Designing a minibinder for the small subunit of nitrite reductase

The target is the nitrite reductase (NADH) small subunit from Actinomycetes: MKITPGEGAVDWIRVCALDAVPRDGAVAVLVGDAQVTVVRLADDTLYAVSHRDPVSGANVMARGIVGSATVDGVEVPTITSPMFKQVYDLRDGRCLTDRGAVLATWEVRLHGGDVEIGPTRVGAGSATAADGPTDTEVATTS

The starting binder has 66 residues: MRERMVEYLRRRLKKFGVEVSIEDDKVVLDKGGNVMRVPIRESAEQTIKNVLSHAYALGLISENLN

Folding the sequences together gives this model.
């Protein structure tokens, strides 16, 4: 209902209620043509990353292991692919175990109890919702 | 189930110098200040698998124990 246009005129896309995302877990959603994994930490911090694991090529990241790791003396939030155990920094999508791989990211926010994703994809390679096999149910905006 | 899970992980990870604890519903591994956290799930077996996979991927342990 209320729009906050001051953040660069971003067209936020509502994808699900916060309660649809388990704490320390993830779900897959559609944002336009893209399959996106929404991650919710225990403190309700949200991240949005590509559902496609760039190392395996499969749409599996919502089944990943959400956790954290110390990198260069700093504890960072992570998601680990279920396929090949690649570990990605949730903040920027860099792979901590394969420096050539990058998991695409989106801006994400909580707005009125709903998860909203920005339109701008950041990171390697364009992927559409039709890329690769999908082994999780993808939530869509109504 | 948490106590037995932690004892098991301590036995498996002792040779790597990894300390194991639980904080805030997460398994915490600490090797000389390198810390990782993995959420506890309904199954102890699944939680153990997740912990060992994460630790191996990040180099806290030098063997795949799964």
């Amino acid at each position: 209902m209320k729009i906050t246009p001051g953040e660069g005129a971003v067209d936020w896309i509502r994808v699900c209620a916060l309660d649809a995302v388990p704490r320390d877990g993830a779900v897959a959603v559609l944002v336009g043509d893209a399959q996106v994994t929404v991650v919710r930490l225990a403190d309700d911090t949200l991240y949005a990353v590509s559902h496609r694991d760039p190392v395996s090529g499969a749409n599996v990241m919502a089944r990943g292991i959400v956790g954290s790791a110390t990198v260069d003396g700093v504890e960072v939030p992570t998601i680990t692919s279920p396929m090949f155990k690649q570990v990605y920094d949730l903040r920027d999508g860099r792979c901590l175990t394969d420096r050539g791989a990058v998991l695409a990211t989106w801006e994400v926010r909580l707005h009125g109890g709903d998860v909203e994703i920005g339109p701008t994809r950041v990171g390697a390679g364009s992927a559409t919702a039709a890329d690769g096999p999908t082994d999780t149910e993808v939530a869509t905006t109504s | 189930m948490r106590e037995r899970m932690v004892e098991y992980l301590r036995r498996r990870l002792k040779k790597f110098g990894v300390e194991v604890s639980i904080e805030d519903d997460k398994v915490v591994l600490d090797k000389g200040g390198n810390v990782m956290r993995v959420p506890i799930r309904e199954s102890a077996e699944q939680t153990i698998k997740n912990v060992l996979s994460h630790a191996y991927a990040l180099g806290l342990i030098s063997e795949n124990l799964n």

The site is mostly β-strand. The binder's third strand pairs with the backbone of target S68 and T70, its second helix lies over target I65, T80 and V87, and target D24 and E75 supply negative charges. Computation, not measurement, provides every structure here and every verdict on binding. Each design modifies the reference, the best design so far, and is compared with it.

1. Binder H54, in the second helix, hydrogen-bonds to target T80 and the S68 backbone and rests against V87. What does H54Q do? Prediction: The design ranks better and becomes the reference. Glutamine keeps the bond to T80 but adds nothing, so the contacts do not explain the gain.

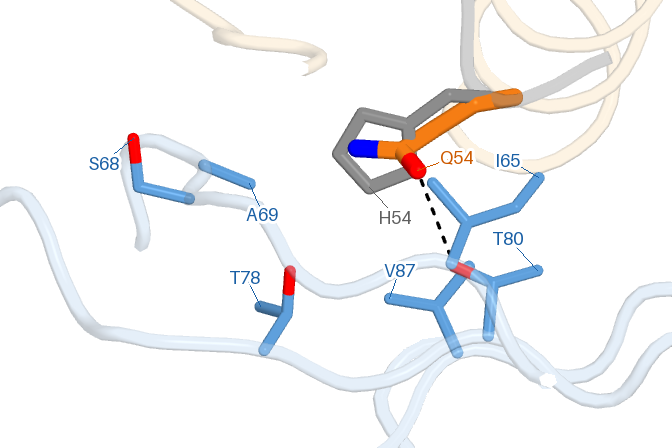
H54Q near target S68, T80 and V87, with the old side chain gray, the new one orange and target residues blue. The close-ups each come from a single predicted structure, whose polar contacts are dashed; some don't hold up in repeat predictions, and the text doesn't count them.

2. Binder R37, in the third strand, pairs with the target S68 backbone and lies along E75 in a salt bridge, while binder Q54 bonds to target T80. What follows from R37K with Q54F? Prediction: The ranking is essentially unchanged, and the reference stays. Lysine reproduces arginine's contacts. Phenylalanine lies against target G67, S68 and V87, and binder L58 leaves target A69. Packing may make up for the lost hydrogen bond.

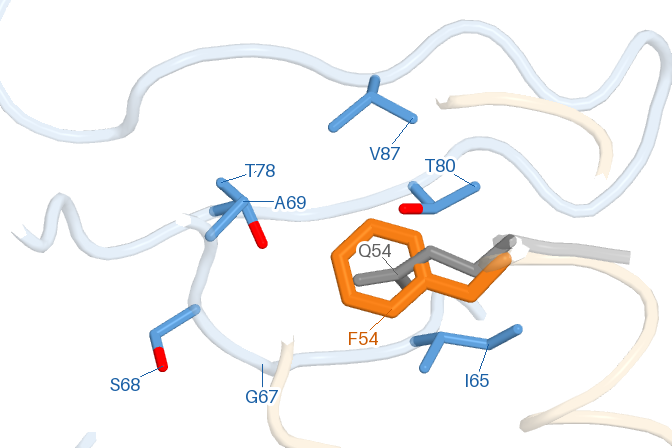
Q54F with target G67, S68, T80 and V87.

3. Suppose R37N alone puts a short amide in place of the arginine that reaches target E75. How does the design fare? Prediction: It ranks far worse. Asparagine preserves the strand pairing and hydrogen-bonds to target S68 and E75, but loses both the salt bridge and the packing against E75. Hydrogen bonds apparently cannot replace a long side chain here.

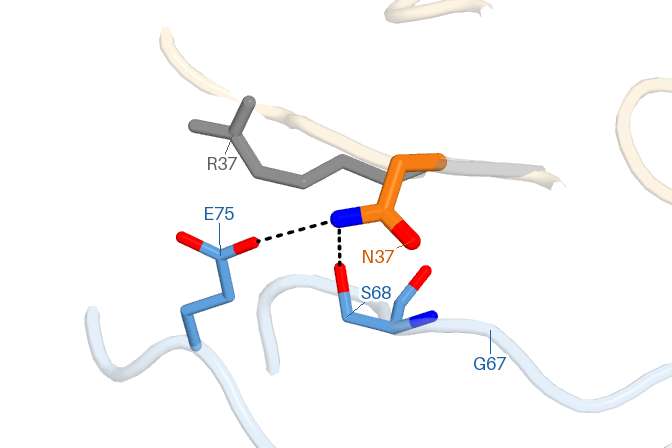
R37N beside target G67, S68 and E75.

4. In the binder's second helix, E45 has no lasting contact with the target, and S53 touches target K85. What about E45K with S53T? Prediction: The modelled interface improves, and both substitutions join the reference. Threonine touches target I65 as well as K85, and binder V38 also meets I65. Threonine's extra methyl group plausibly fills out a hydrophobic patch, though K45, still without a steady partner, could contribute through charge.

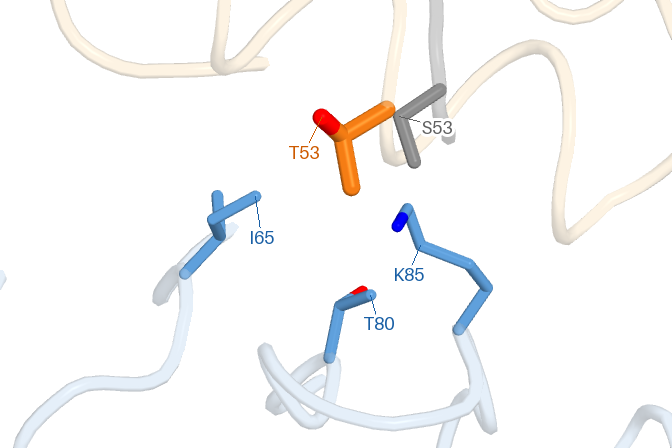
S53T among target I65, T80 and K85.

5. Binder K26, in the second strand, forms a salt bridge with target D24, and binder L58, in the second helix, sits against target A69 and V87. What happens with K26L and L58E? Prediction: The pair is expected to hurt binding severely. The binder cannot be placed reliably, so there are no new contacts to read. Removing a charge pair and bringing a carboxylate to a nonpolar surface could each be responsible.

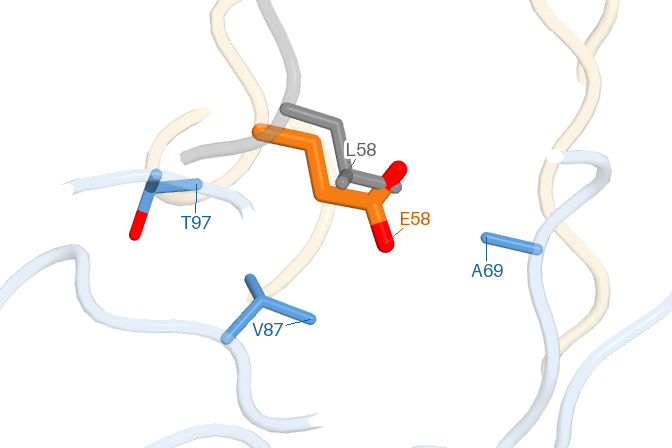
L58E with target A69, V87 and T97.

6. In the reference, binder Q54 bonds to target T80 and the S68 backbone, and binder A57, a helical turn away, touches target K85. Where do Q54H and A57Y lead? Prediction: The design ranks far worse. Histidine keeps those bonds, and tyrosine spreads over target T80, F84, K85 and V87. Despite new hydrogen bonds elsewhere, binder V38 and L58 lose target I65 and A69, respectively. The tyrosine may displace the helix, but histidine has already ranked below glutamine and may share the blame.

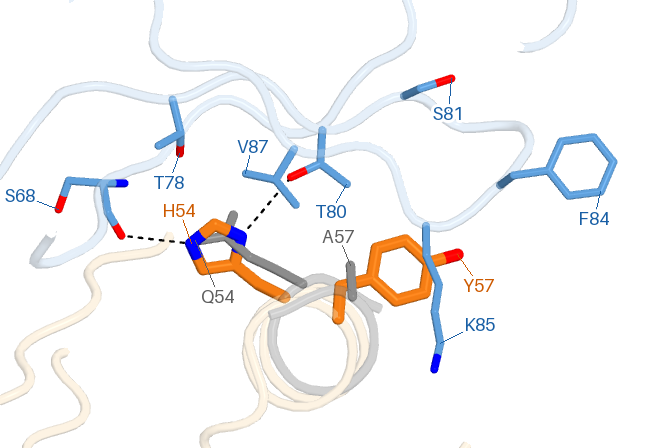
A57Y and Q54H with target S68, T80, F84, K85 and V87.

7. Binder M36, in the third strand, contacts target A69, and binder R41, in the following loop, hydrogen-bonds to the target D24 backbone. What is the effect of M36F with R41M? Prediction: The modelled interface deteriorates sharply. Phenylalanine still meets A69, but M41 finds no steady partner. Binder V38 also loses target I65, and binder Q54 its bond to target S68. The missing loop anchor is a plausible cause, as is the rigid new ring.

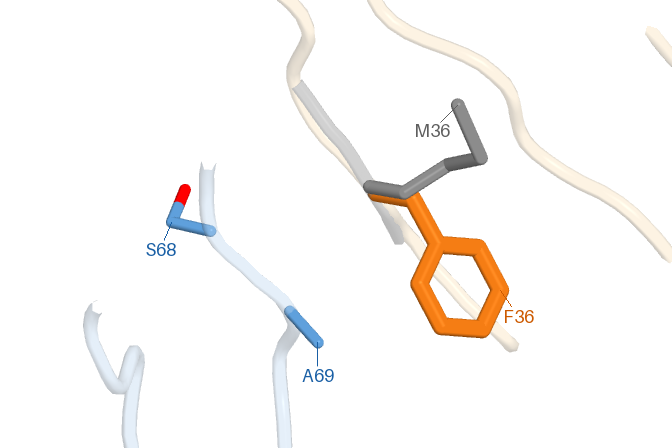
M36F next to target S68 and A69.

8. Binder K26 and R37 form salt bridges with target D24 and E75, respectively. What if K26L and R37T come together? Prediction: They are predicted to impair binding greatly. Leucine only grazes D24, and threonine bonds to target S68 without reaching E75. Threonine generally suits strands, but that seems insufficient when both acidic residues lose their partners.

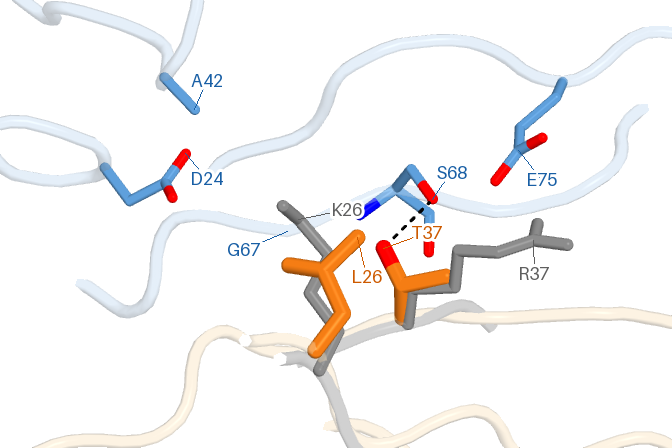
R37T and K26L with target D24, S68 and E75.

9. Binder V35, in the third strand, holds target T70 through backbone hydrogen bonds. How does V35E compare? Prediction: It ranks about level, and the reference keeps valine. Glutamate retains the backbone-to-backbone bond, although the other bonding to T70 disappears. This position probably works mainly through its backbone, leaving the side chain some freedom.

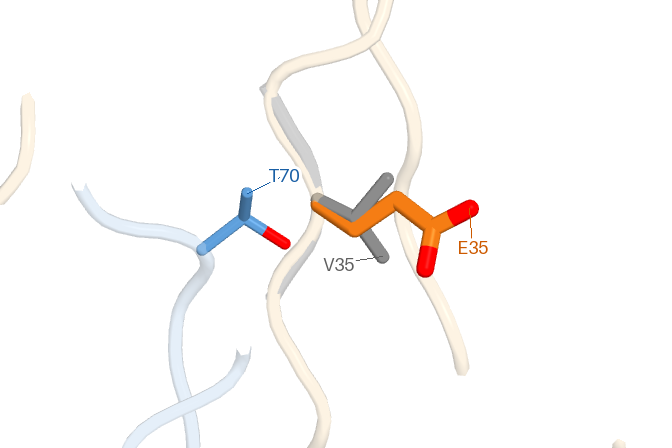
V35E beside target T70.

10. Consider again binder K26 and its salt bridge with target D24. What does K26W do on its own? Prediction: The design ranks far worse. Tryptophan lies against target D24 and G67 but offers no complementary charge. A flexible, positive side chain seems to suit this acidic spot better than a large ring does.

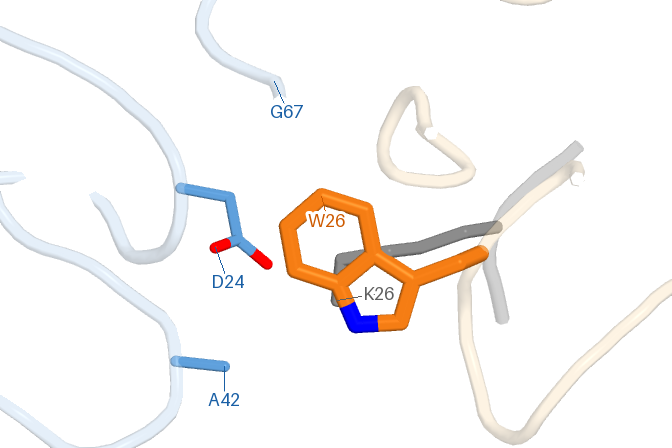
K26W near target D24, A42 and G67.

11. Binder V35 pairs with target T70, and binder R41 bonds to the target D24 backbone. What should we expect of V35L with R41F? Prediction: The combination is expected to hurt binding. Leucine preserves the bonds to T70, whereas phenylalanine makes no lasting contact. Since position 35 tolerates even glutamate, the lost loop hydrogen bond is the likelier cause.

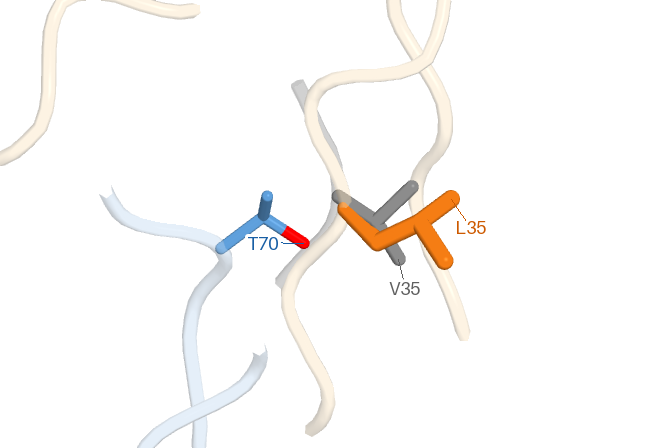
V35L alongside target T70.

12. Binder R37 lies along target E75 in a salt bridge, and binder R41 reaches the target D24 backbone. How do R37Y and R41K fare? Prediction: Modelled binding holds about steady, and neither is carried forward. Lysine keeps the loop bond, and tyrosine keeps the strand pairing while resting against target S68 and E75. This suggests that reach and packing can stand in for charge at position 37. Elsewhere, binder V35 gains packing, V38 and P39 lose some, and K26 loses its salt bridge, which therefore seems dispensable in some settings.

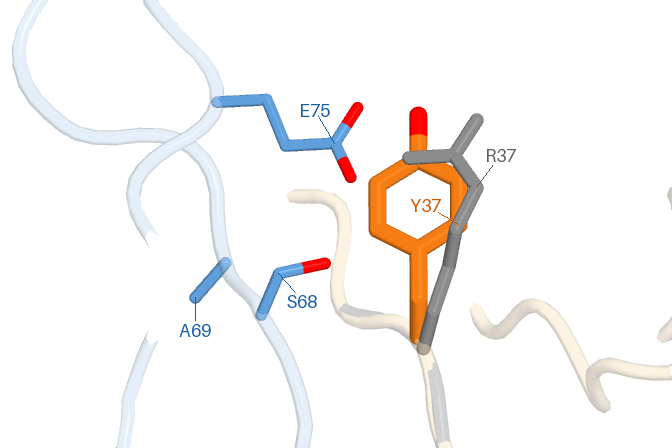
R37Y with target S68, A69 and E75.

13. Binder V35 pairs with target T70, and binder Q54 bonds to target S68 and T80. What comes of combining V35E with Q54R? Prediction: The design ranks far worse. Glutamate stays paired, and arginine keeps glutamine's bonds while adding contacts with target I65 and T78. However, binder R37 and V38 lose their packing against target E75 and I65. Because V35E alone is neutral, suspicion falls on arginine, perhaps too long and highly charged for this space.

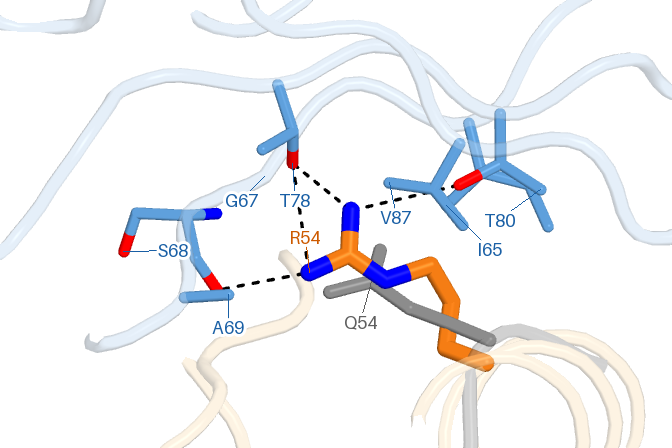
Q54R among target I65, S68, T78 and T80.

14. Binder G33, in a loop, just brushes target T70, while binder Q54 bonds to target S68 and T80. What about G33N with Q54Y? Prediction: A large loss of binding is expected. Asparagine remains at the fringe of T70. Tyrosine contacts target G67, T80 and V87 and bonds to T78, but binder V38 and L58 lose target I65 and A69. Phenylalanine is tolerated in design 2, so ring size alone is a poor explanation; the hydroxyl, the altered reference or the loss of a flexible glycine may matter.

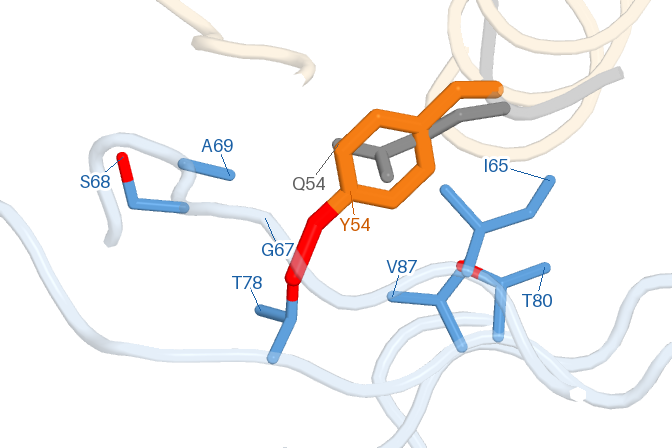
Q54Y with target G67, T78, T80 and V87.

15. Binder P39, in the third strand, nestles against target D24 and V66, and binder A57 touches target K85. What do P39H and A57Q bring? Prediction: The modelled interface deteriorates greatly. Histidine retains D24 but loses V66, and glutamine simply keeps the K85 contact. Proline's compact ring may fit V66 particularly well, though the larger residue at 57 could also be costly.

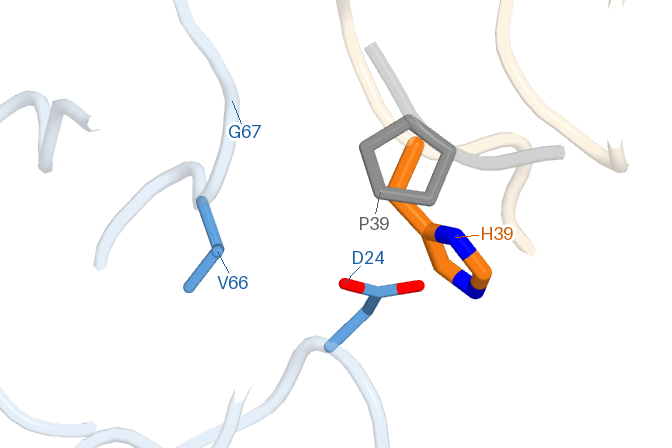
P39H near target D24, V66 and G67.

16. Binder N34, in the third strand, has no steady target partner, and binder Q54 bonds to target T80 and the S68 backbone. How does N34D with Q54M rank? Prediction: It ranks better, and both substitutions enter the reference. Aspartate makes no lasting contact, methionine only skims target I65, S68, A69, T78 and T80, and binder L58 loses target A69. These contacts do not account for the gain. A pliable, nonpolar side chain may be easier to bury here, but neither substitution is tested alone.

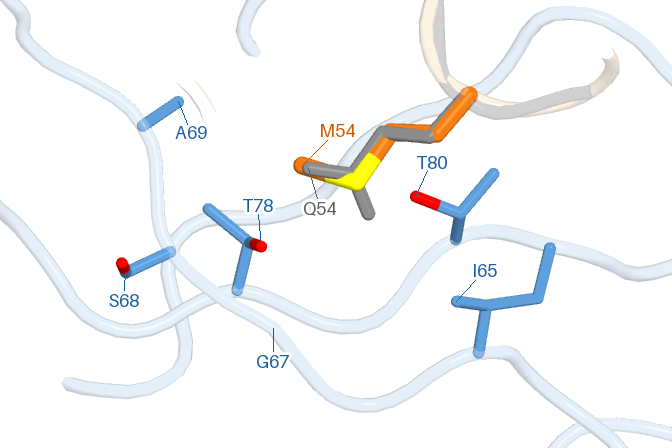
Q54M among target I65, S68, A69, T78 and T80.

17. Binder A57 meets target K85 with just a methyl side chain. What does A57L do? Prediction: It is predicted to impair binding, so alanine stays. Leucine contacts target K85 and V87, and binder M36 gains target A69, but binder V38 and T53 both lose target I65. Extra bulk probably shifts the binder away from that hydrophobic patch.

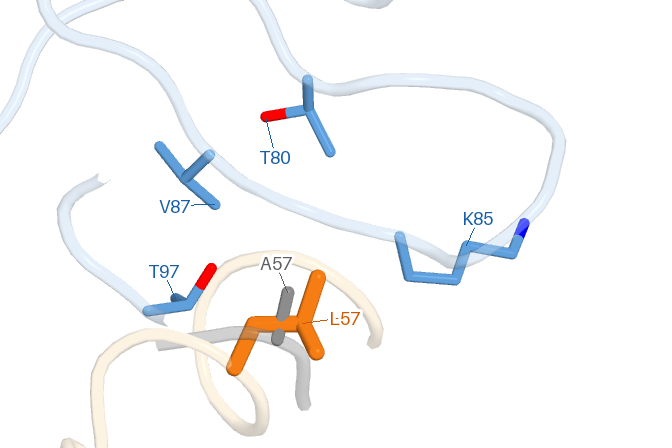
A57L with target T80, K85, V87 and T97.

The best overall is design 16, which carries N34D, E45K, S53T and H54M relative to the start, ranks far better than it, and has a confidently predicted interface: MRERMVEYLRRRLKKFGVEVSIEDDKVVLDKGGDVMRVPIRESAKQTIKNVLTMAYALGLISENLN

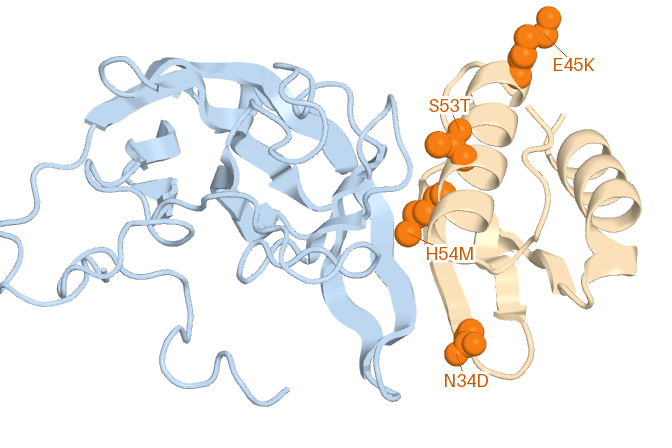
The whole final complex, with the target pale blue, the binder pale orange and side chains that differ from the start as orange spheres.

What, then, does this target want? The predictions favor a binder strand that pairs with target T70 and S68 through the backbone of positions 35 and 37. The side chain at 35 can vary, but 37 does best with one long enough to lie against target E75, such as arginine, lysine or tyrosine. Near target D24, they favor lysine at binder position 26 and a long hydrogen-bond donor, arginine or lysine, at 41.

They also favor close nonpolar packing: binder V38, N50 and T53 around target I65, binder P39 on target V66, and binder L58 on target V87. Position 54 fares best in designs with flexible, uncharged methionine or glutamine, and 57 with alanine. The choices to avoid, several seen only in paired substitutions, are hydrophobic residues at 26 or 41, short ones at 37, arginine at 54, glutamate at 58 and bulk at 57. A larger side chain that gains contacts of its own often ranks worse when the packing around target I65 gives way.